User: The target is CmtR, an HTH-type transcriptional regulator from Citricoccus: MLTIATRLDVMHRLGRAMADPTRSRILLSLLECPGYPAELARDLGLSRSNVSNHLTCLRDCGIVAVAPEGRRTRYAIADAHLTRALTALVEVTLAVDASAPCMDPGCSVPGCCDAAQAAS

The starting nanobody is: QVQLQESGGGLVQPGGSLRLSCAASGFNFGIAMMSWVRQAPGEGREWVSYIKNLIDKEYYARSVKGRFTIARDNVKNTLYLLMDSLKSDDTAVYYCARGAGRHDGKPRYTHWGQGTQVTVSS

Predicted starting complex, target first:
Amino acid sequence: MLTIATRLDVMHRLGRAMADPTRSRILLSLLECPGYPAELARDLGLSRSNVSNHLTCLRDCGIVAVAPEGRRTRYAIADAHLTRALTALVEVTLAVDASAPCMDPGCSVPGCCDAAQAAS
Amino acid sequence: QVQLQESGGGLVQPGGSLRLSCAASGFNFGIAMMSWVRQAPGEGREWVSYIKNLIDKEYYARSVKGRFTIARDNVKNTLYLLMDSLKSDDTAVYYCARGAGRHDGKPRYTHWGQGTQVTVSS
């Protein structure tokens, strides 16, 4: 059973997980199909230790789960609701007017209020 | 309803080139794994190439690497196979398929096109 506080925590964890570009690439790969650390590392051009560290983070946060499959460690997105949400999320288009950049100095969204990107 | 329709096959001389197309509909092409699989006369199906669309990663069988290029157009929902330096051993029916078999050692092809014939003869 989920409370309002628990739902906010889920959203916050997902936001933090997706903010890291490497973890986002891992999540997108797992959205396509479950995977193994060695194959994820090869597919994404990452070291096995880097992938394992990110997978451990995602597992400890409850975002991915280890599914037994013979002698290998298989990772998958832990919750079908999350799979559906990520599927919808990858179809989102963000309409950004480059001529009216974000000027909020308190905004912490990466790439949103970066003065160097706004100068293009 | 998922539909996959291949085109672009034909007769070509050794060393020649062809471009195969696969028009896709009825599913979200932009997040799908898509494959080319071929079947030579009297043989089983052999994967040729596949693409993971979300991470923009392409994979090739050893027999075609360096000669074939898989590509996609997510606006037109079209998968391509650009074949260069064709050999007689490339003669086969080429199928477009949704899915791939490489990742977990078992095929995960959920939908197949009708196939397009490629014949390479001297």
């Amino acid at each position: 059973m989920l409370t309002i506080a628990t739902r906010l925590d889920v959203m916050h964890r997902l936001g933090r997980a997706m903010a890291d570009p490497t973890r986002s690439r891992i999540l997108l790969s797992l959205l396509e199909c479950p995977g193994y650390p060695a194959e994820l590392a090869r597919d994404l051009g990452l070291s096995r230790s880097n992938v394992s560290n990110h997978l451990t983070c995602l597992r400890d946060c409850g975002i991915v789960a280890v599914a037994p499959e013979g002698r290998r460690t298989r990772y998958a997105i832990a919750d079908a609701h999350l799979t559906r949400a990520l599927t919808a999320l990858v179809e989102v288009t963000l309409a950004v007017d480059a001529s009216a950049p974000c000027m909020d100095p308190g905004c912490s969204v990466p790439g949103c209020c970066d003065a160097a990107q706004a100068a293009s | 309803q998922v539909q996959l329709q291949e085109s672009g096959g034909g007769l070509v001389q050794p060393g020649g080139s062809l471009r195969l197309s696969c028009a896709a509909s009825g599913f979200n092409f932009g997040i799908a794994m898509m494959s080319w699989v071929r079947q030579a006369p009297g043989e089983g199906r052999e994967w040729v190439s596949y693409i993971k669309n979300l991470i923009d990663k392409e994979y090739y069988a050893r027999s075609v690497k360096g000669r074939f290029t898989i590509a996609r157009d997510n606006v037109k929902n079209t998968l391509y196979l650009l074949m260069d330096s064709l050999k007689s051993d490339d003669t086969a029916v080429y199928y477009c398929a949704r899915g791939a078999g490489r990742h977990d050692g078992k095929p995960r092809y959920t939908h197949w096109g009708q196939g397009t014939q490629v014949t390479v003869s001297s």

How does it sit?

Reply: It has no reliable placement, so its contacts are unknown. All structures and outcomes here are computed, with nothing measured experimentally. Numbering is sequential along each chain, without an antibody scheme, and residues are the binder's unless marked as the target's.

User: With that design as the template, what do Ile31 to Thr in CDR1 and Leu54 to Val in CDR2 do?

Reply: The pair is expected to hurt. Both side chains shrink, but no dependable pose emerges to explain the loss.

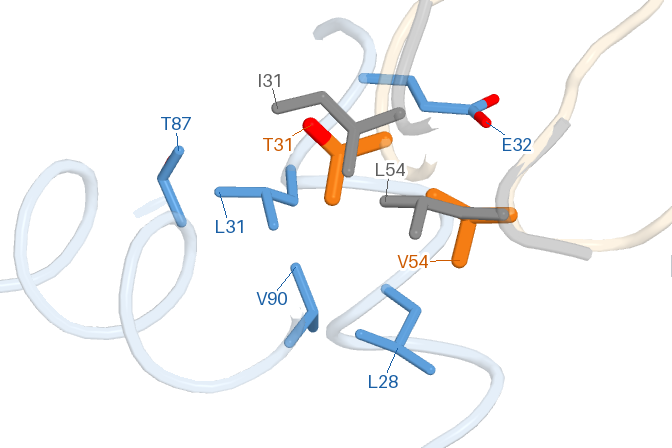
Leu54 to Val and Ile31 to Thr, old side chains gray and new orange, with target Leu28, Leu31, Glu32, Thr87 and Val90 in blue. These views use one predicted model apiece and draw its polar contacts as dashes; the discussion ignores those that don't recur across predictions.

User: Leu54 to Lys and Tyr59 to Phe, both in CDR2?

Reply: Predicted affinity is lower. One adds charge and the other removes a hydroxyl, with the placement still unresolved.

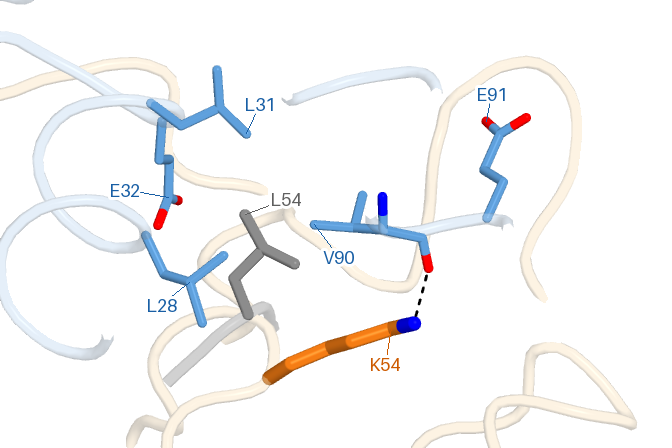
Leu54 to Lys, with target Leu28, Val90 and Glu91.

User: Leu54 to Phe, Tyr59 to Asn and, in CDR3, His103 to Leu?

Reply: This scores below the template. There are no trustworthy contacts to say why.

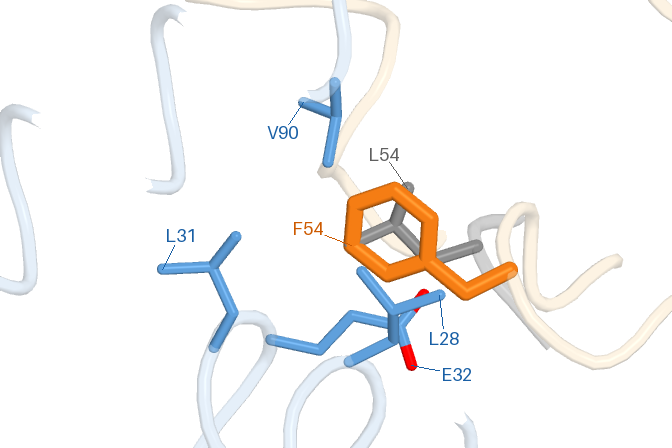
Leu54 to Phe, with target Leu28, Leu31 and Val90.

User: Ile31 to Leu, with Ile55 to Leu in CDR2?

Reply: The variant underperforms in silico. Moving the branch points of these side chains leaves the pose uncertain.

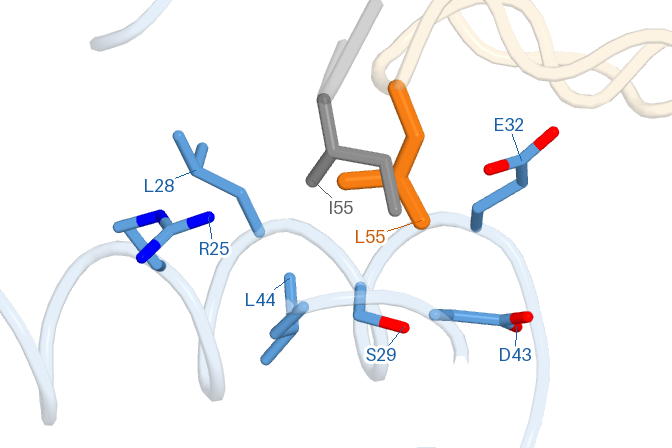
Ile55 to Leu, with target Leu28, Ser29 and Leu44.

User: Ala32 to Tyr in CDR1, Ile55 to Met and His103 to Ile?

Reply: It is predicted to bind more weakly. New aromatic and hydrophobic side chains across the loops bring no clear docking.

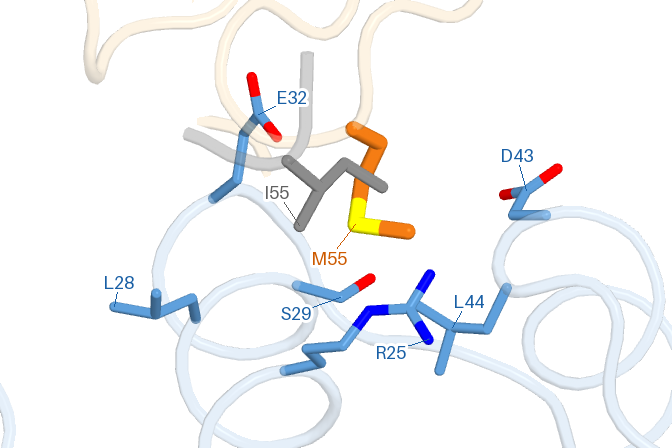
Ile55 to Met, with target Leu28, Ser29 and Leu44.

User: Ile55 to Leu and Lys57 to Arg, both in CDR2?

Reply: These are expected to hurt, again without a pose to interpret. The starting design remains the template.

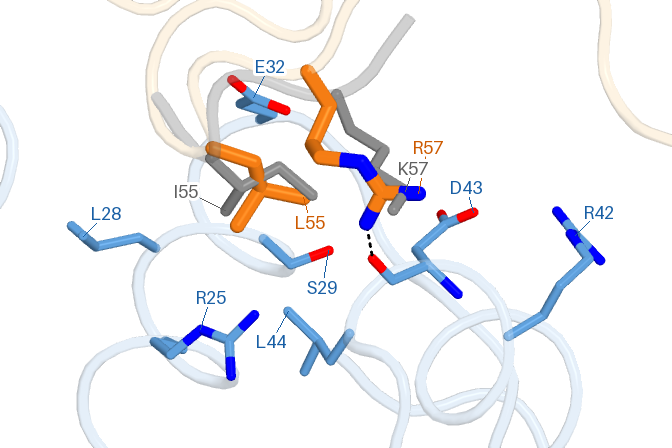
Ile55 to Leu and Lys57 to Arg, with target Ser29, Asp43 and Leu44.

User: Met33 to Pro in CDR1, Lys52 to Arg in CDR2 and Gly105 to Asp in CDR3?

Reply: This is predicted to bind more tightly and becomes the template, now with a defined pose. Pro33 rests against target Glu32 and Cys33. Arg52 hydrogen-bonds to target Ser29, both side chain and backbone, and forms salt bridges with target Glu32 and Asp43. Asp105 pairs with target Arg42, though close to the target's like-charged Glu39.

Arginine's broad guanidinium group can engage more partners than lysine's amine, which may anchor the pose, but this round does not separate the three substitutions.

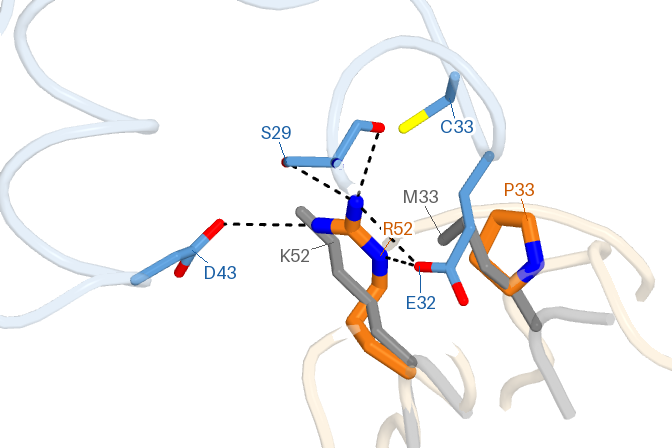
Lys52 to Arg and Met33 to Pro, with target Ser29, Glu32, Cys33 and Asp43.

User: Arg52 to Phe, Lys57 to Tyr and Tyr59 to Leu?

Reply: All three old residues meet target Asp43: Arg52 by a salt bridge, Lys57 glancingly and Tyr59 by a hydrogen bond. Predicted affinity is far lower. The pose is lost, plausibly because these uncharged, largely nonpolar replacements suit an acidic patch poorly.

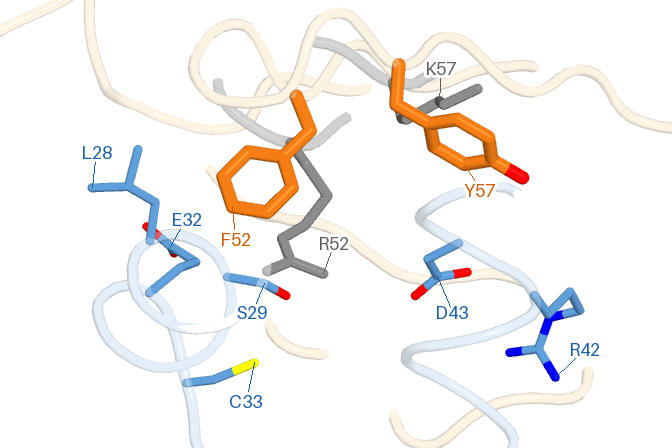
Arg52 to Phe and Lys57 to Tyr, with target Ser29, Glu32 and Asp43.

User: Ile55 to Met, with Arg108 to Tyr in CDR3?

Reply: Ile55 lies against target Leu28, Ser29 and Leu44, while Arg108 bonds to the target's Pro34 backbone and pairs with its Glu39. The variant scores below the template. Met55 loses target Leu28, and Tyr108 simply leans on target Cys33 and Pro34. Lys57 gains a hydrogen bond to the target's Asp43 backbone, but Arg102 and Asp105 lose their salt bridges. Reduced charge pairing may outweigh the gains.

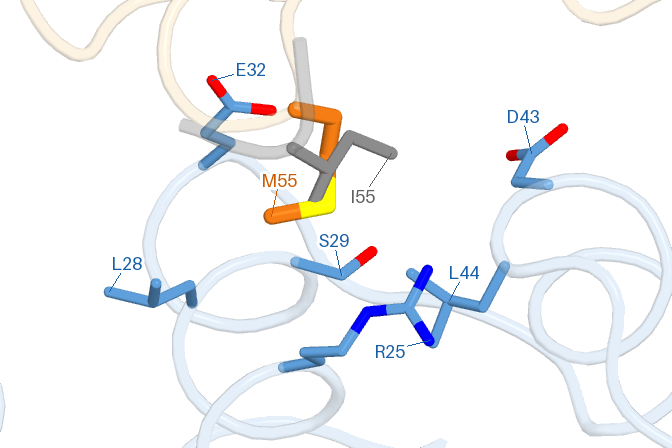
Ile55 to Met, with target Leu28, Ser29 and Leu44.

User: Arg52 to Ser, with Arg102 to Pro in CDR3?

Reply: Arg52 links target Ser29, Glu32 and Asp43; Arg102 also pairs with that aspartate but sits near target Arg42. The change is expected to hurt. Placement becomes unreliable, perhaps because serine is too short and lacks the charge to maintain those links.

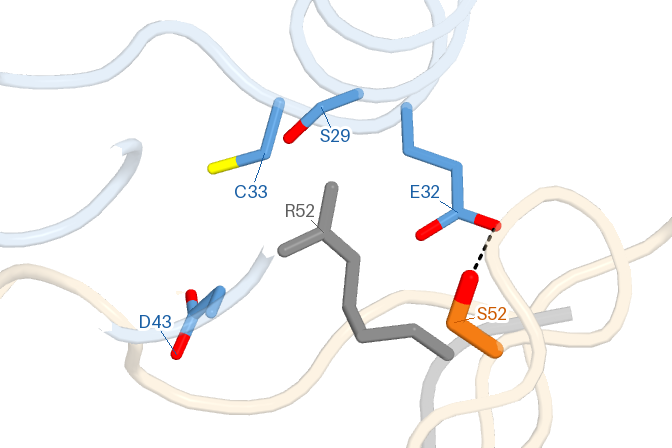
Arg52 to Ser, with target Ser29, Glu32 and Asp43.

User: What about reverting Pro33 to Met and Arg52 to Lys?

Reply: Pro33 touches target Glu32 and Cys33, beside Arg52's polar network. The reversion is predicted to bind far more weakly, with no settled pose. Asp105 alone is therefore insufficient, and Pro33, Arg52 or both appear necessary.

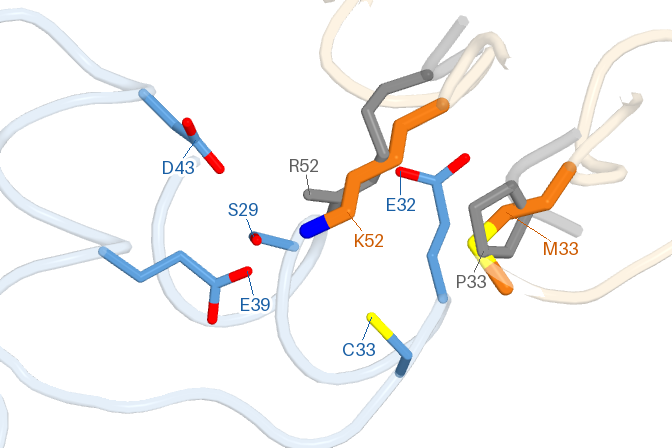
Arg52 to Lys and Pro33 to Met, with target Glu32, Cys33 and Asp43.

User: Arg52 to Lys and Arg102 to Asn?

Reply: Both arginines form salt bridges to target Asp43. This pair underperforms in silico. The pose disappears even with Pro33 present, suggesting that positive charge alone is not enough at position 52, although Asn102 may contribute.

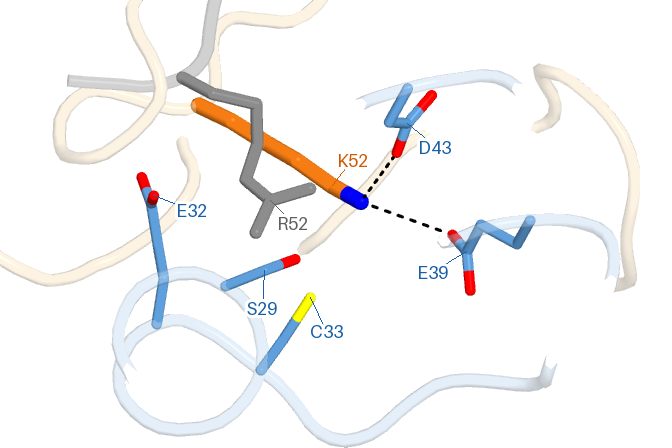
Arg52 to Lys, with target Ser29, Glu32 and Asp43.

User: Ile31 to Asn, Tyr59 to Lys and Arg108 to Tyr?

Reply: Ile31 touches target Thr87, Tyr59 bonds to target Asp43, and Arg108 holds target Pro34 and Glu39. Predicted affinity is much lower. No clear placement survives, possibly because several separate footholds change at once.

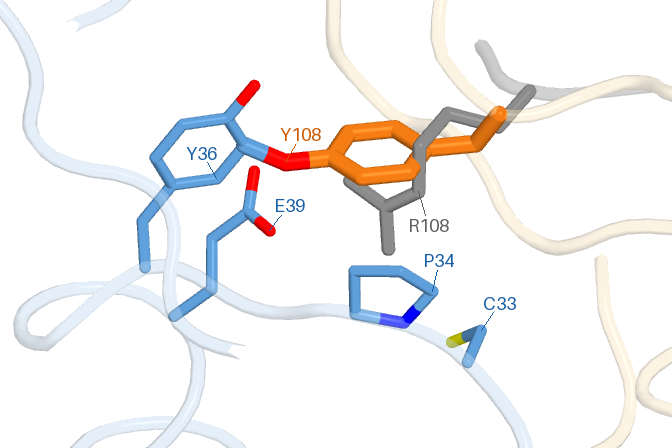
Arg108 to Tyr, with target Pro34, Tyr36 and Glu39.

User: Ala32 to Ser, with Ala100 to Gly in CDR3?

Reply: Ala32 has no consistent contact, and Ala100 only grazes target Cys33. The pair outperforms the template in silico and is carried forward. Ser32 brushes target Glu32, while Gly100 has no regular partner. Ile55 trades target Leu28 for target Asp43, Asp105 settles against target Glu39, and Arg102 loses its salt bridge. These contacts do not readily explain the gain; the loops may adjust their shape.

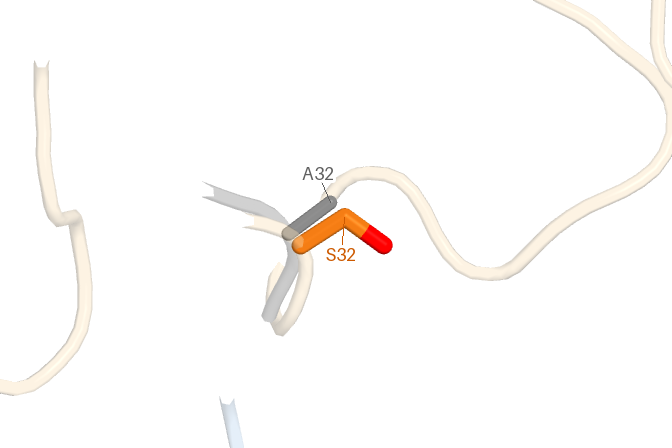
Ala32 to Ser, with no target residue near enough to draw.

User: Asn53 to Tyr in CDR2, Lys57 to Glu and Arg108 to Lys?

Reply: Asn53's backbone bonds to target Glu32, and Lys57 skims target Asp43. In this template, Arg108 pairs with target Glu69, near target Arg72. The variant scores far below it and cannot be placed reliably. Glu57 might repel the acidic patch, though either other substitution could matter.

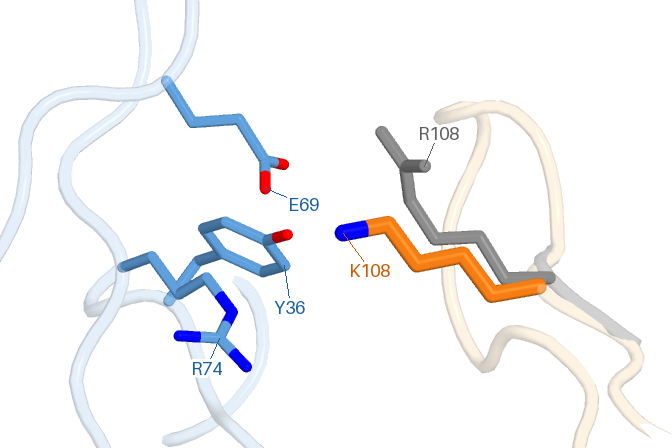
Arg108 to Lys, laid onto the template's pose, with target Tyr36, Glu69 and Arg74.

User: Arg102 to Pro and Pro107 to Ser, both in CDR3?

Reply: Arg102 now just sits near the target's like-charged Arg42, and Pro107 makes no lasting contact. These substitutions are expected to help, and both join the template. Neither new residue holds the target, but Leu54 gains target Val90, and His103 replaces Asp105 against target Glu39. Ile55 leaves target Asp43. Relief of charge repulsion is a plausible reason. Pro102 being tolerated here also hints that Ser52 drove the loss when those two came together.

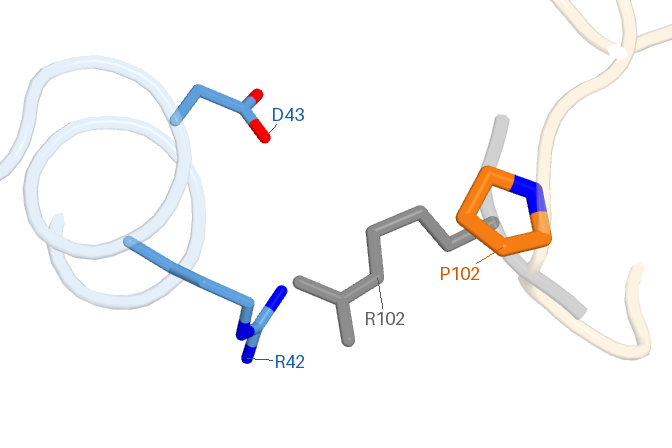
Arg102 to Pro, with target Arg42 and Asp43.

User: Tyr50 to Trp, Arg52 to Lys and Leu54 to Lys, all in CDR2?

Reply: Tyr50 lightly touches target Cys33, Arg52 holds its network, and Leu54 nestles among target Leu28, Leu31, Glu32 and Val90. Predicted affinity is far lower, so the template stays. The pose is lost, perhaps because Lys54 puts a charge in a mostly hydrophobic patch while Lys52 offers fewer hydrogen bonds.

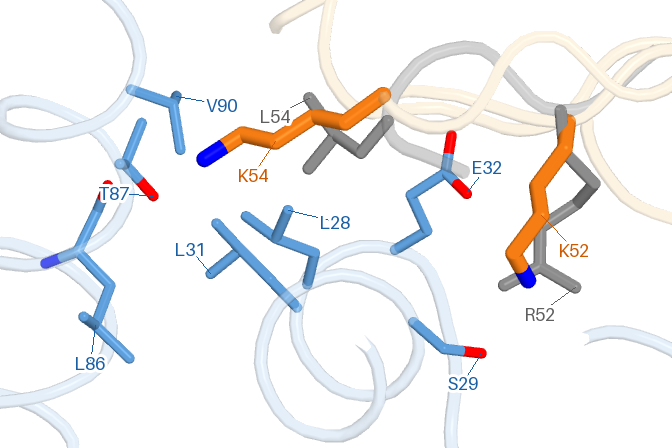
Arg52 to Lys and Leu54 to Lys, laid onto the template's pose, with target Leu28, Ser29, Glu32 and Val90.

User: Which design is best overall?

Reply: The current template, carrying Ser32, Pro33, Arg52, Gly100, Pro102, Asp105 and Ser107. It scores far above the start, with a moderately confident predicted interface.

Its sequence is: QVQLQESGGGLVQPGGSLRLSCAASGFNFGISPMSWVRQAPGEGREWVSYIRNLIDKEYYARSVKGRFTIARDNVKNTLYLLMDSLKSDDTAVYYCARGGGPHDDKSRYTHWGQGTQVTVSS

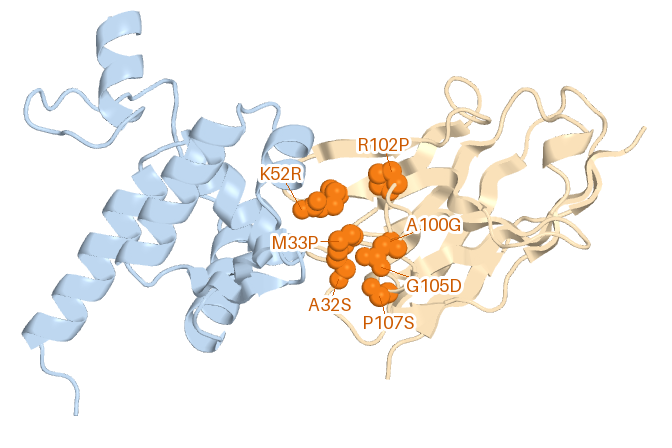
The final complex, target pale blue and binder pale orange, with side chains that differ from the start as orange spheres.

User: What does this target want from a binder?

Reply: The predictions favor an interface centered on CDR2. Arginine at 52 ties together target Ser29, Glu32 and Asp43, supported by a hydrogen-bonding tyrosine at 59 and by the backbones of Asn53 and Leu54, which bond to target Glu32. Aliphatic side chains at 54 and 55 cover target Leu28, Leu31, Leu44 and Val90, and a compact proline at 33 fits against target Glu32 and Cys33. In CDR3, His103 and a positive Arg108 meet target Glu39, though Arg108's partner varies between templates.

The predictions disfavor replacing Arg52, even with lysine, putting charge at 54, or giving up Tyr59 or Arg108. Positive charge near target Arg42 may also be worth avoiding. Because every round combines substitutions, these preferences for individual positions remain inferences.